# Nanobody substitutions against a Streptomyces anti-sigma factor antagonist

The target is an anti-sigma factor antagonist from Streptomyces.

Target sequence: MTELPCPPFTVGVEAVQGAVRLRLAGDLDYDTSDLLVERAQECLADGPGPRDLFLDCSGLRLCDSTGVSSLLLIHRGTTSRGVALHLENPPDFLRRMLDITGTARLFVLDGADRRTGQEGTPPAPSG

Starting nanobody, numbered sequentially along the chain: QLQLVESGGGLVQPGGSLRLSCEASGFTFSRYAMYWYRQAPGKQRELVAFIVSERLIDYADSVKGRFTISRDNAKNTVYLQMNSLRPEDTAIYYCVTLIVSGSDIEFYWGKGTPVTVSS

The two are predicted to dock like this:
């Protein structure tokens, strides 16, 4: 019996009313960053698009420079479409990478501290 | 020993062009994202462009359409082609990468190459 090995990185997609959640698991690196970017772009392009895009990072084992770069590219894509980008459960190494690159404040970091149980602040009205 | 060595900076008139190069060593270059940052006098460092691969490239809005980042993995070199230069592009330009080794995370900077755009 021939079985394919488990992929080193997976992206699970869950769409709920007005939001899309991508569950990340494994290594986000040179070999896998394209998959994440493609999945995120597909979610942003589908129909009217979401108001919120959540990246659940709880299963993320590794993120290197290519991984951080893919998150930055996704952030620019969501910003251009008026979509809020959330990083859920970012591991400490990812937080440090975002701090070092000076980009942590570009993201809504959920599940990172004691404020994670609070329902998000209602969006400010346009105009 | 990790090294990033920028070159190609200089004095140029507005509307002119320069091509910056950054030669890298001491790591597996082809597997790392490469960044160009710049710092104008009295200003904070800002991200100008980054490249992972031909399909993963991005630019700051202020340079989009005028600057082109590229890489040659056979030469361990990243380039920044800067066209239609403006006085506002005057800065020291740095080649940068992010190195992860075990629990250590370092944003490694070259020494920079100065670019002056003035009439």
């Amino acid at each position: 019996m021939t079985e394919l090995p488990c992929p080193p990185f997976t992206v699970g997609v869950e769409a709920v009313q007005g939001a899309v959640r991508l569950r990340l698991a494994g290594d986000l690196d040179y070999d896998t960053s394209d998959l994440l970017v493609e999945r995120a772009q597909e979610c942003l392009a589908d129909g009217p698009g979401p108001r919120d895009l959540f990246l659940d990072c709880s299963g993320l084992r590794l993120c290197d420079s290519t991984g951080v770069s893919s998150l930055l590219l996704i952030h620019r894509g969501t910003t251009s479409r008026g979509v809020a980008l959330h990083l859920e459960n970012p591991p400490d190494f990812l937080r440090r990478m975002l701090d070092i690159t000076g980009t942590a404040r570009l993201f809504v970091l959920d599940g990172a501290d004691r404020r994670t149980g609070q329902e998000g602040t209602p969006p400010a009205p346009s105009g | 020993q990790l090294q990033l060595v920028e070159s190609g900076g200089g004095l140029v008139q507005p509307g002119g062009s320069l091509r910056l190069s950054c030669e890298a060593s001491g790591f597996t270059f082809s597997r790392y994202a490469m960044y160009w940052y710049r710092q104008a006098p009295g200003k904070q460092r800002e991200l100008v462009a980054f490249i992972v691969s031909e399909r993963l490239i991005d630019y700051a809005d202020s340079v989009k359409g005028r600057f082109t980042i590229s890489r040659d993995n056979a030469k361990n070199t990243v380039y920044l082609q800067m066209n239609s230069l403006r006085p506002e592009d005057t800065a020291i330009y740095y080649c940068v990468t992010l190195i992860v080794s075990g629990s250590d995370i370092e944003f490694y900077w070259g020494k920079g190459t100065p670019v002056t755009v003035s009439s």

All structures and binding effects here are computed predictions, not measurements.

## 1. A33→N

Problem: In the binder's CDR1, A33 rests against target S65 and hydrogen-bonds to it through the backbone. Would A33→N be predicted to bind less well than the start?

Solution: Yes, far less well, so the start remains the working design. The mutant has no reliable pose, perhaps because asparagine is too large for this close approach.

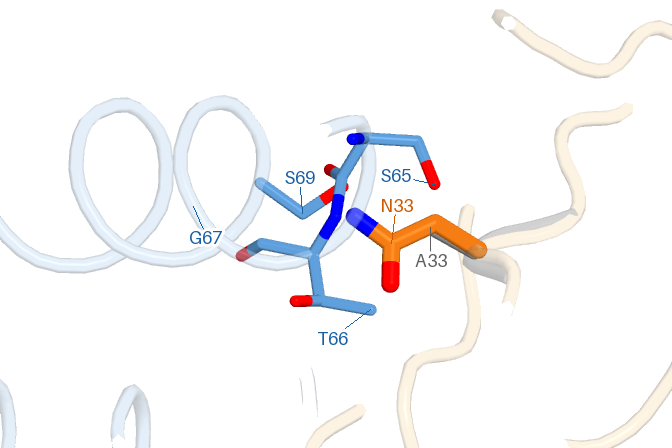
A33→N overlaid on the earlier pose, with the old side chain gray, the new one orange, and target S65, T66, G67 and S69 blue. Dashes in these pictures mark polar contacts in a single prediction; a bond that most other predictions lack is treated as absent in the text.

## 2. R31→I/L56→V

Problem: Binder R31 lies against target Y30 and forms a salt bridge with D31, while binder L56 grazes target S33, D34, V37 and L73. Would R31→I/L56→V bind better or worse?

Solution: Predicted binding is worse, and the pose is uncertain. Isoleucine cannot form the salt bridge, though either substitution could be responsible.

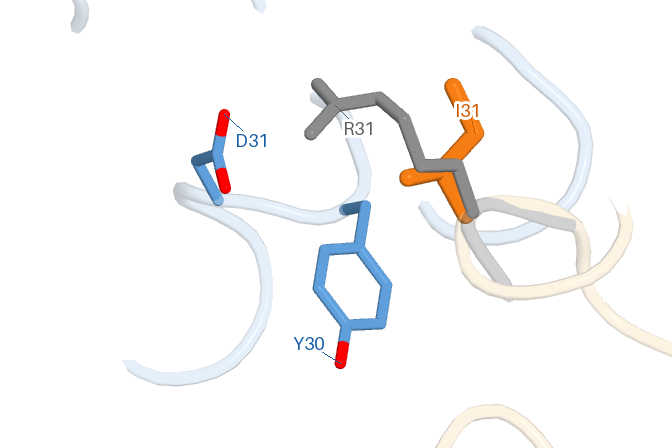
R31→I overlaid on the earlier pose, beside target Y30 and D31.

## 3. R31→K/L56→D

Problem: What's the verdict on R31→K/L56→D, which keeps a positive charge by target Y30 and D31 and adds a negative one near target D34?

Solution: Unfavourable, with weaker predicted binding and no dependable pose. Aspartate may repel target D34, or lysine may replace arginine poorly.

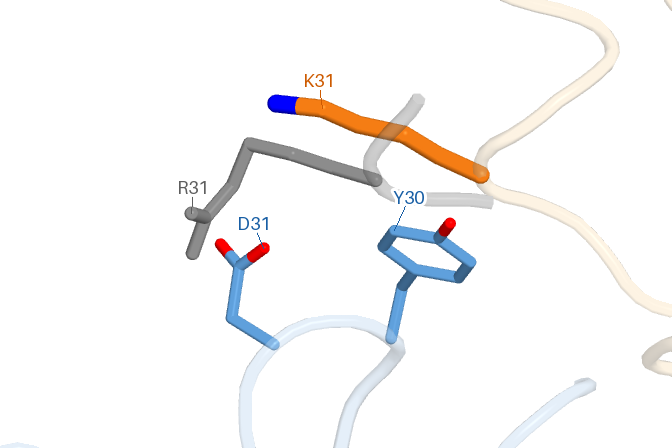
R31→K beside target Y30 and D31.

## 4. D58→E

Problem: In CDR2, D58 contacts target L73 and R76, forming a salt bridge with the latter. In which direction does D58→E push predicted binding?

Solution: Sharply downward. The mutant cannot be placed with confidence. Since the charge is unchanged, glutamate's extra length is the likely difficulty.

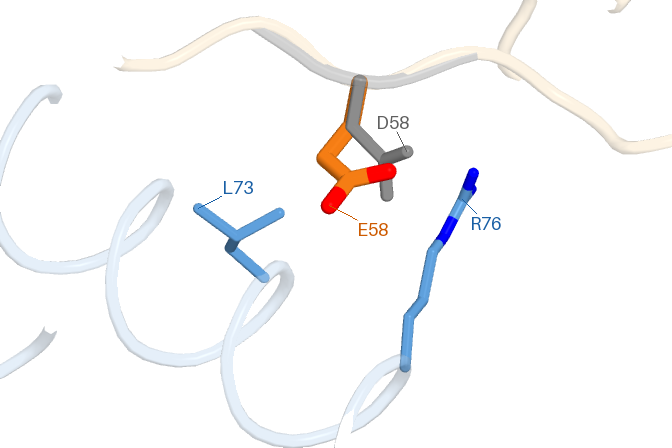
D58→E overlaid on the earlier pose, near target L73 and R76.

## 5. V52→Q

Problem: V52 in CDR2 sits against target T66. How would V52→Q change the binder's engagement?

Solution: It weakens predicted engagement. No trustworthy pose emerges, but a longer, polar side chain may fit less well against threonine than compact valine does.

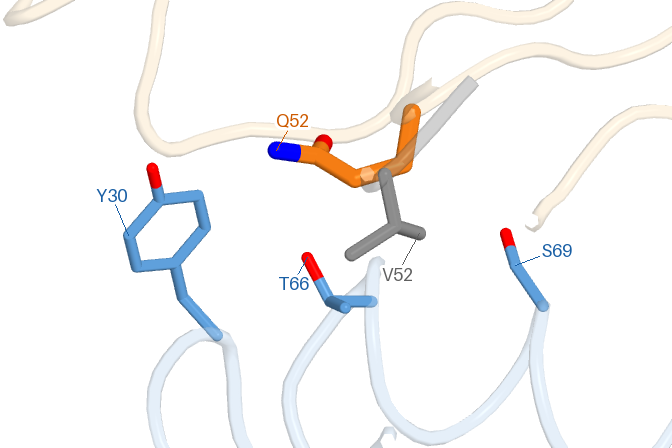
V52→Q near target Y30, T66 and S69.

## 6. A33→Y

Problem: A33→Y puts an aromatic ring where the binder's alanine meets target S65. Would it bind less well than the working design?

Solution: Yes, predicted binding is far weaker, with no reliable pose. Together with the asparagine result, this suggests there is little room here.

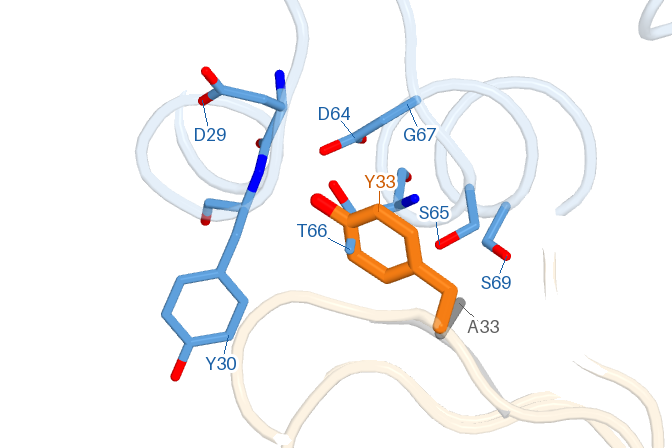
A33→Y overlaid on the earlier pose, near target Y30, D64, S65 and T66.

## 7. Y32→N

Problem: Y32 in CDR1 only brushes target S65 and T66. Would Y32→N bind better or worse?

Solution: Far better in the prediction, and it becomes the working design. N32 hydrogen-bonds to target S65, suggesting that a short amide suits this polar spot better than a bulky ring.

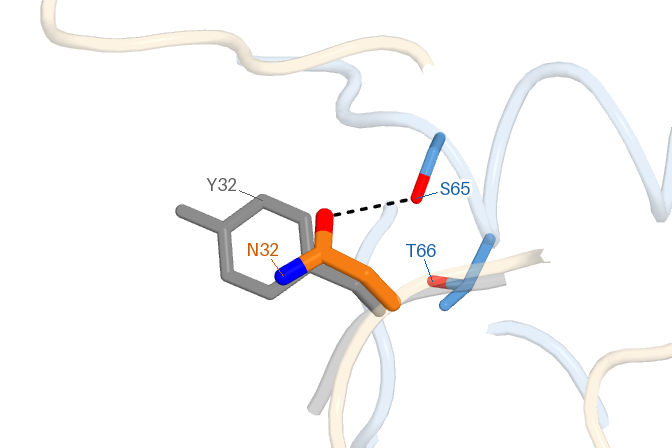
Y32→N beside target S65 and T66.

## 8. R31→I

Problem: Binder R31 still contacts target Y30 and pairs with D31. What's the verdict on R31→I alone?

Solution: Unfavourable, with weaker computed binding. Isoleucine keeps the contact with target Y30 but loses the salt bridge, which probably accounts for the decline.

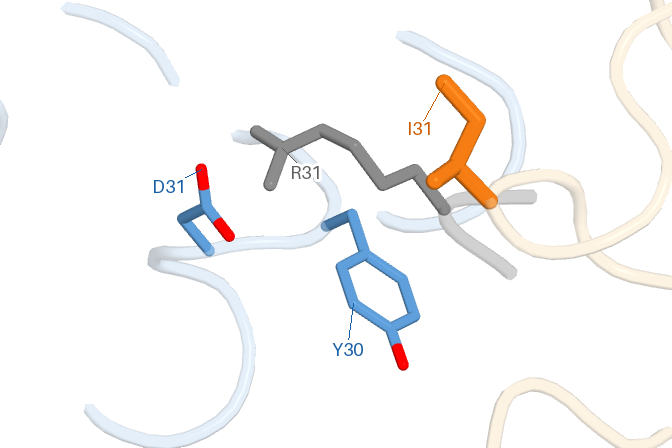
R31→I beside target Y30 and D31.

## 9. I57→Q

Problem: I57 in CDR2 scarcely reaches target L73 and R76. In which direction does I57→Q push predicted binding?

Solution: Upward, and the substitution is kept. Q57 only grazes target L73, but neighbouring binder L56 now settles against target S69 and S70. The benefit may therefore be indirect, through the way the loop sits.

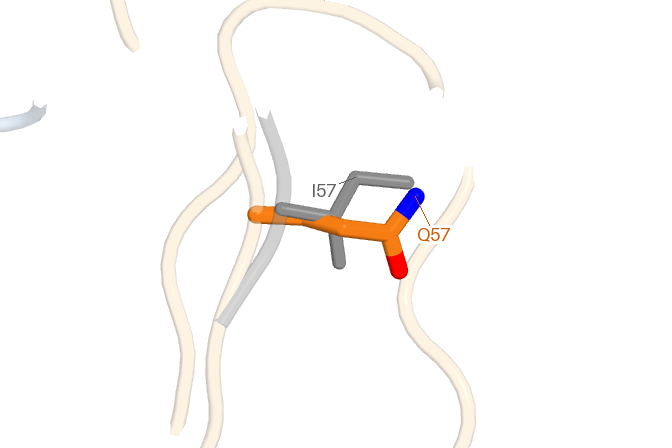
I57→Q, with no target residue close enough to draw.

## 10. R31→K/I105→A

Problem: Binder R31 engages target Y30 and D31, while I105 in CDR3 nestles against target F93, R96 and M97. How would R31→K/I105→A change engagement?

Solution: It greatly weakens predicted engagement. K31 makes no salt bridge and only skims target Y30 and T66, while A105 hardly reaches target R96, M97 and I100. Both losses plausibly contribute.

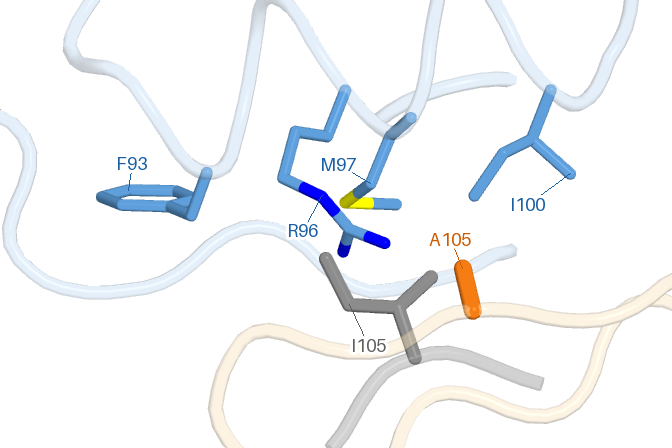
I105→A near target F93, R96, M97 and I100.

## 11. L98→N

Problem: L98 in CDR3 contacts target S65 and M97. Would L98→N bind less well than the working design?

Solution: Yes, it is predicted to bind far less well. The pose is uncertain, but a polar amide is probably a poor replacement for leucine against hydrophobic methionine.

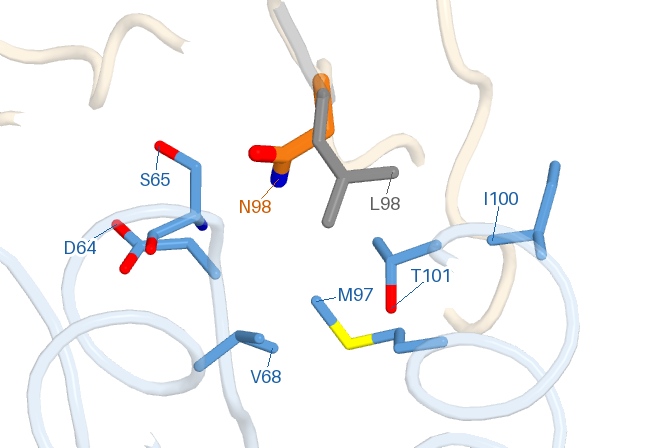
L98→N overlaid on the earlier pose, near target S65, V68, M97 and I100.

## 12. D58→E

Problem: With N32 and Q57 in place, binder D58 still touches target L73 and pairs with R76. Would D58→E bind better or worse in this setting?

Solution: Again far worse, by prediction. E58 keeps the salt bridge but leaves target L73. Binder F50 also loses target L73, L56 loses target S70, and Y59 loses its backbone hydrogen bond to target R76. The longer side chain seems to unsettle its CDR2 neighbours.

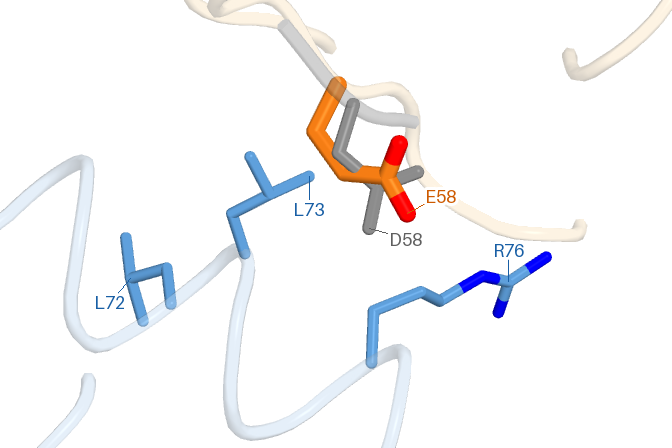
D58→E near target L72, L73 and R76.

## 13. Y59→D/F107→L

Problem: The backbone of Y59 in CDR2 hydrogen-bonds to target R76, and F107 in CDR3 lies against target I100 and T101. What's the verdict on Y59→D/F107→L?

Solution: Favourable: predicted binding improves, and both substitutions are kept. D59 retains the hydrogen bond and adds a salt bridge to target R76, while L107 preserves the ring's contacts. Binder Y37 gains packing against target T101 and L98 against target I100, although D58 loses target L73. The added charge, a closer fit around leucine, or both could explain the gain.

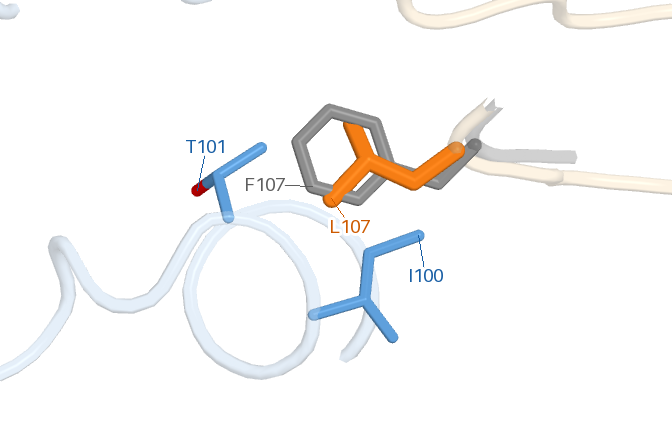
F107→L beside target I100 and T101.

## 14. D58→Q/I105→W

Problem: Binder D58 pairs with target R76, and I105 now contacts target F93 and M97. In which direction does D58→Q/I105→W push predicted binding?

Solution: Steeply downward. Q58 touches target R76 without a salt bridge, and W105 meets target R96, M97 and I100 but leaves F93. Binder L98 loses target I100, and binder V100 loses target M97. Lost charge and added bulk are both possible causes.

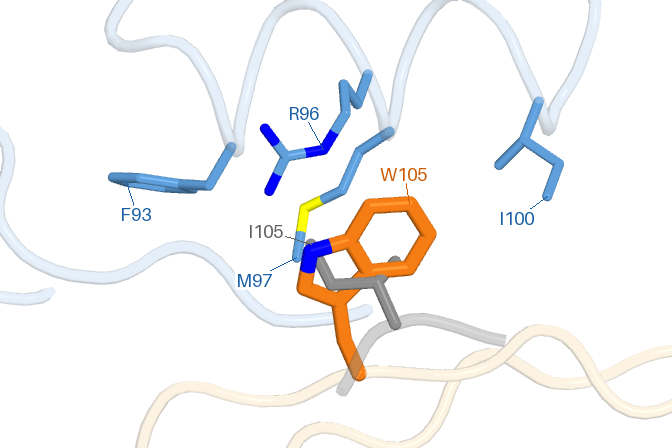
I105→W near target F93, R96, M97 and I100.

## 15. L56→I/I105→R

Problem: Binder L56 rests on target S69, S70 and L73, and I105 on target F93 and M97. How would L56→I/I105→R change engagement?

Solution: It leaves predicted engagement about the same, and neither substitution is kept. I56 adds target S33 and V37, while R105 holds the old contacts, perhaps through its hydrocarbon stem. Binder R55 loses its salt bridge to target D34, so gains and losses may cancel.

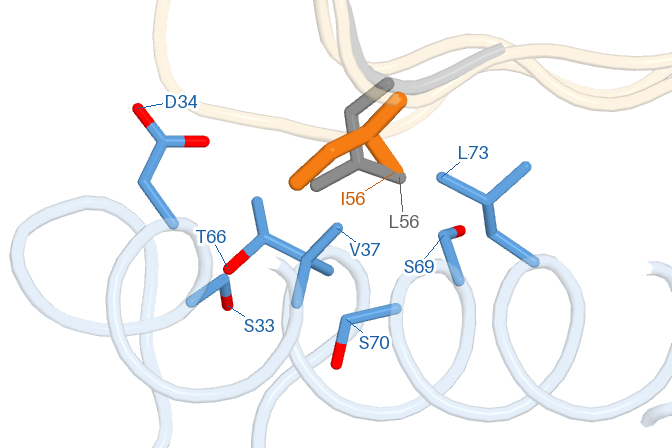
L56→I near target S33, V37, S69, S70 and L73.

## 16. V52→L/L56→G

Problem: Binder V52 touches target Y30 and T66, and L56 covers target S69, S70 and L73. Would V52→L/L56→G bind less well than the working design?

Solution: Yes, modelled binding is weaker. L52 meets target T66, S69 and S70, while G56 only skirts target L73. The salt bridges from binder R55 and D59 disappear, as does L98's contact with target I100. Moving bulk along the loop, or glycine's flexibility, may shift the binder.

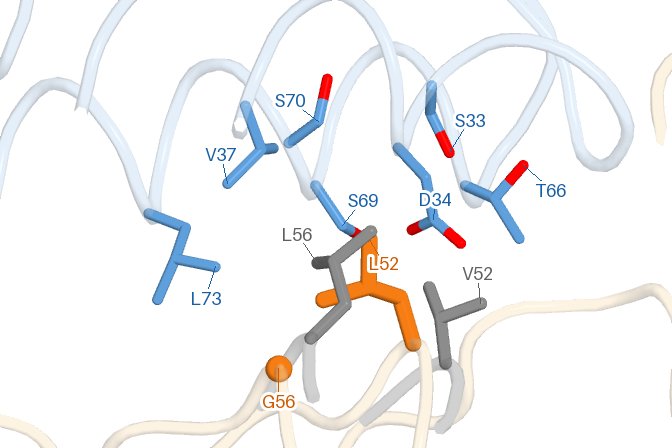
V52→L/L56→G near target D34, T66, S69, S70 and L73.

## 17. L107→I

Problem: Binder L107 contacts target I100 and T101. Would L107→I bind better or worse?

Solution: Neither; predicted binding is about the same, and leucine stays. I107 keeps target I100 but loses T101, and binder L98 loses target I100. Those particular contacts appear dispensable here.

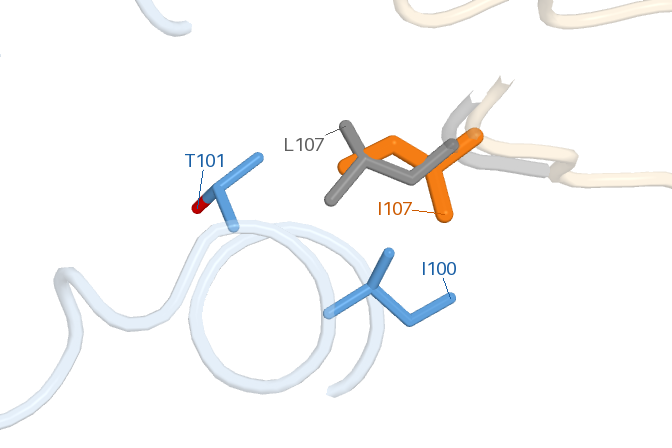
L107→I beside target I100 and T101.

## What the predictions favour

The best design carries Y32→N/I57→Q/Y59→D/F107→L. Its interface is confidently modelled, and it is predicted to bind far better than the start.

Final sequence: QLQLVESGGGLVQPGGSLRLSCEASGFTFSRNAMYWYRQAPGKQRELVAFIVSERLQDDADSVKGRFTISRDNAKNTVYLQMNSLRPEDTAIYYCVTLIVSGSDIELYWGKGTPVTVSS

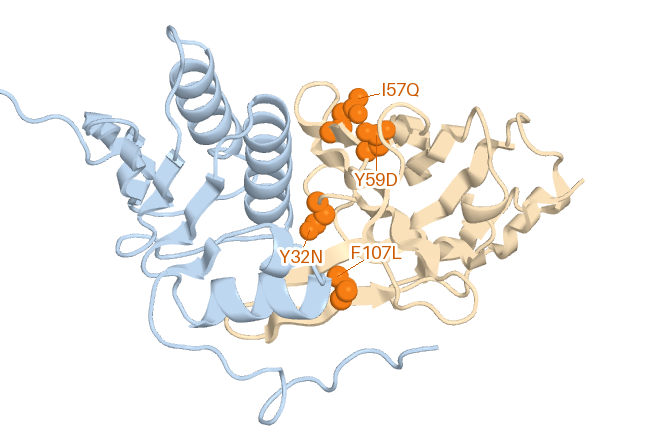
The final complex, with the target pale blue, the binder pale orange and side chains that differ from the start as orange spheres.

Around target S65, the predictions favour compact binder residues: a hydrogen-bonding asparagine at 32 and alanine at 33. Nearby, binder R31 pairs with target D31, while binder Y35 hydrogen-bonds to target S65 and S69.

Target R76 is best met with negative charge, supplied by binder D58, D59 and framework D61. Length appears to matter at 58, where even glutamate fares badly. Hydrophobic binder F50, V52 and L56 cover the target helix from T66 to L73, with glutamine preferred to isoleucine at binder position 57.

The target patch of F93, M97, I100 and T101 suits medium-sized aliphatic side chains at binder 98, 100, 105 and 107, though arginine at 105 is tolerated alongside L56→I.

On the binder, the predictions argue against enlarging 33, lengthening 58, removing the charge at 31, or placing polar amides at 52 and 98.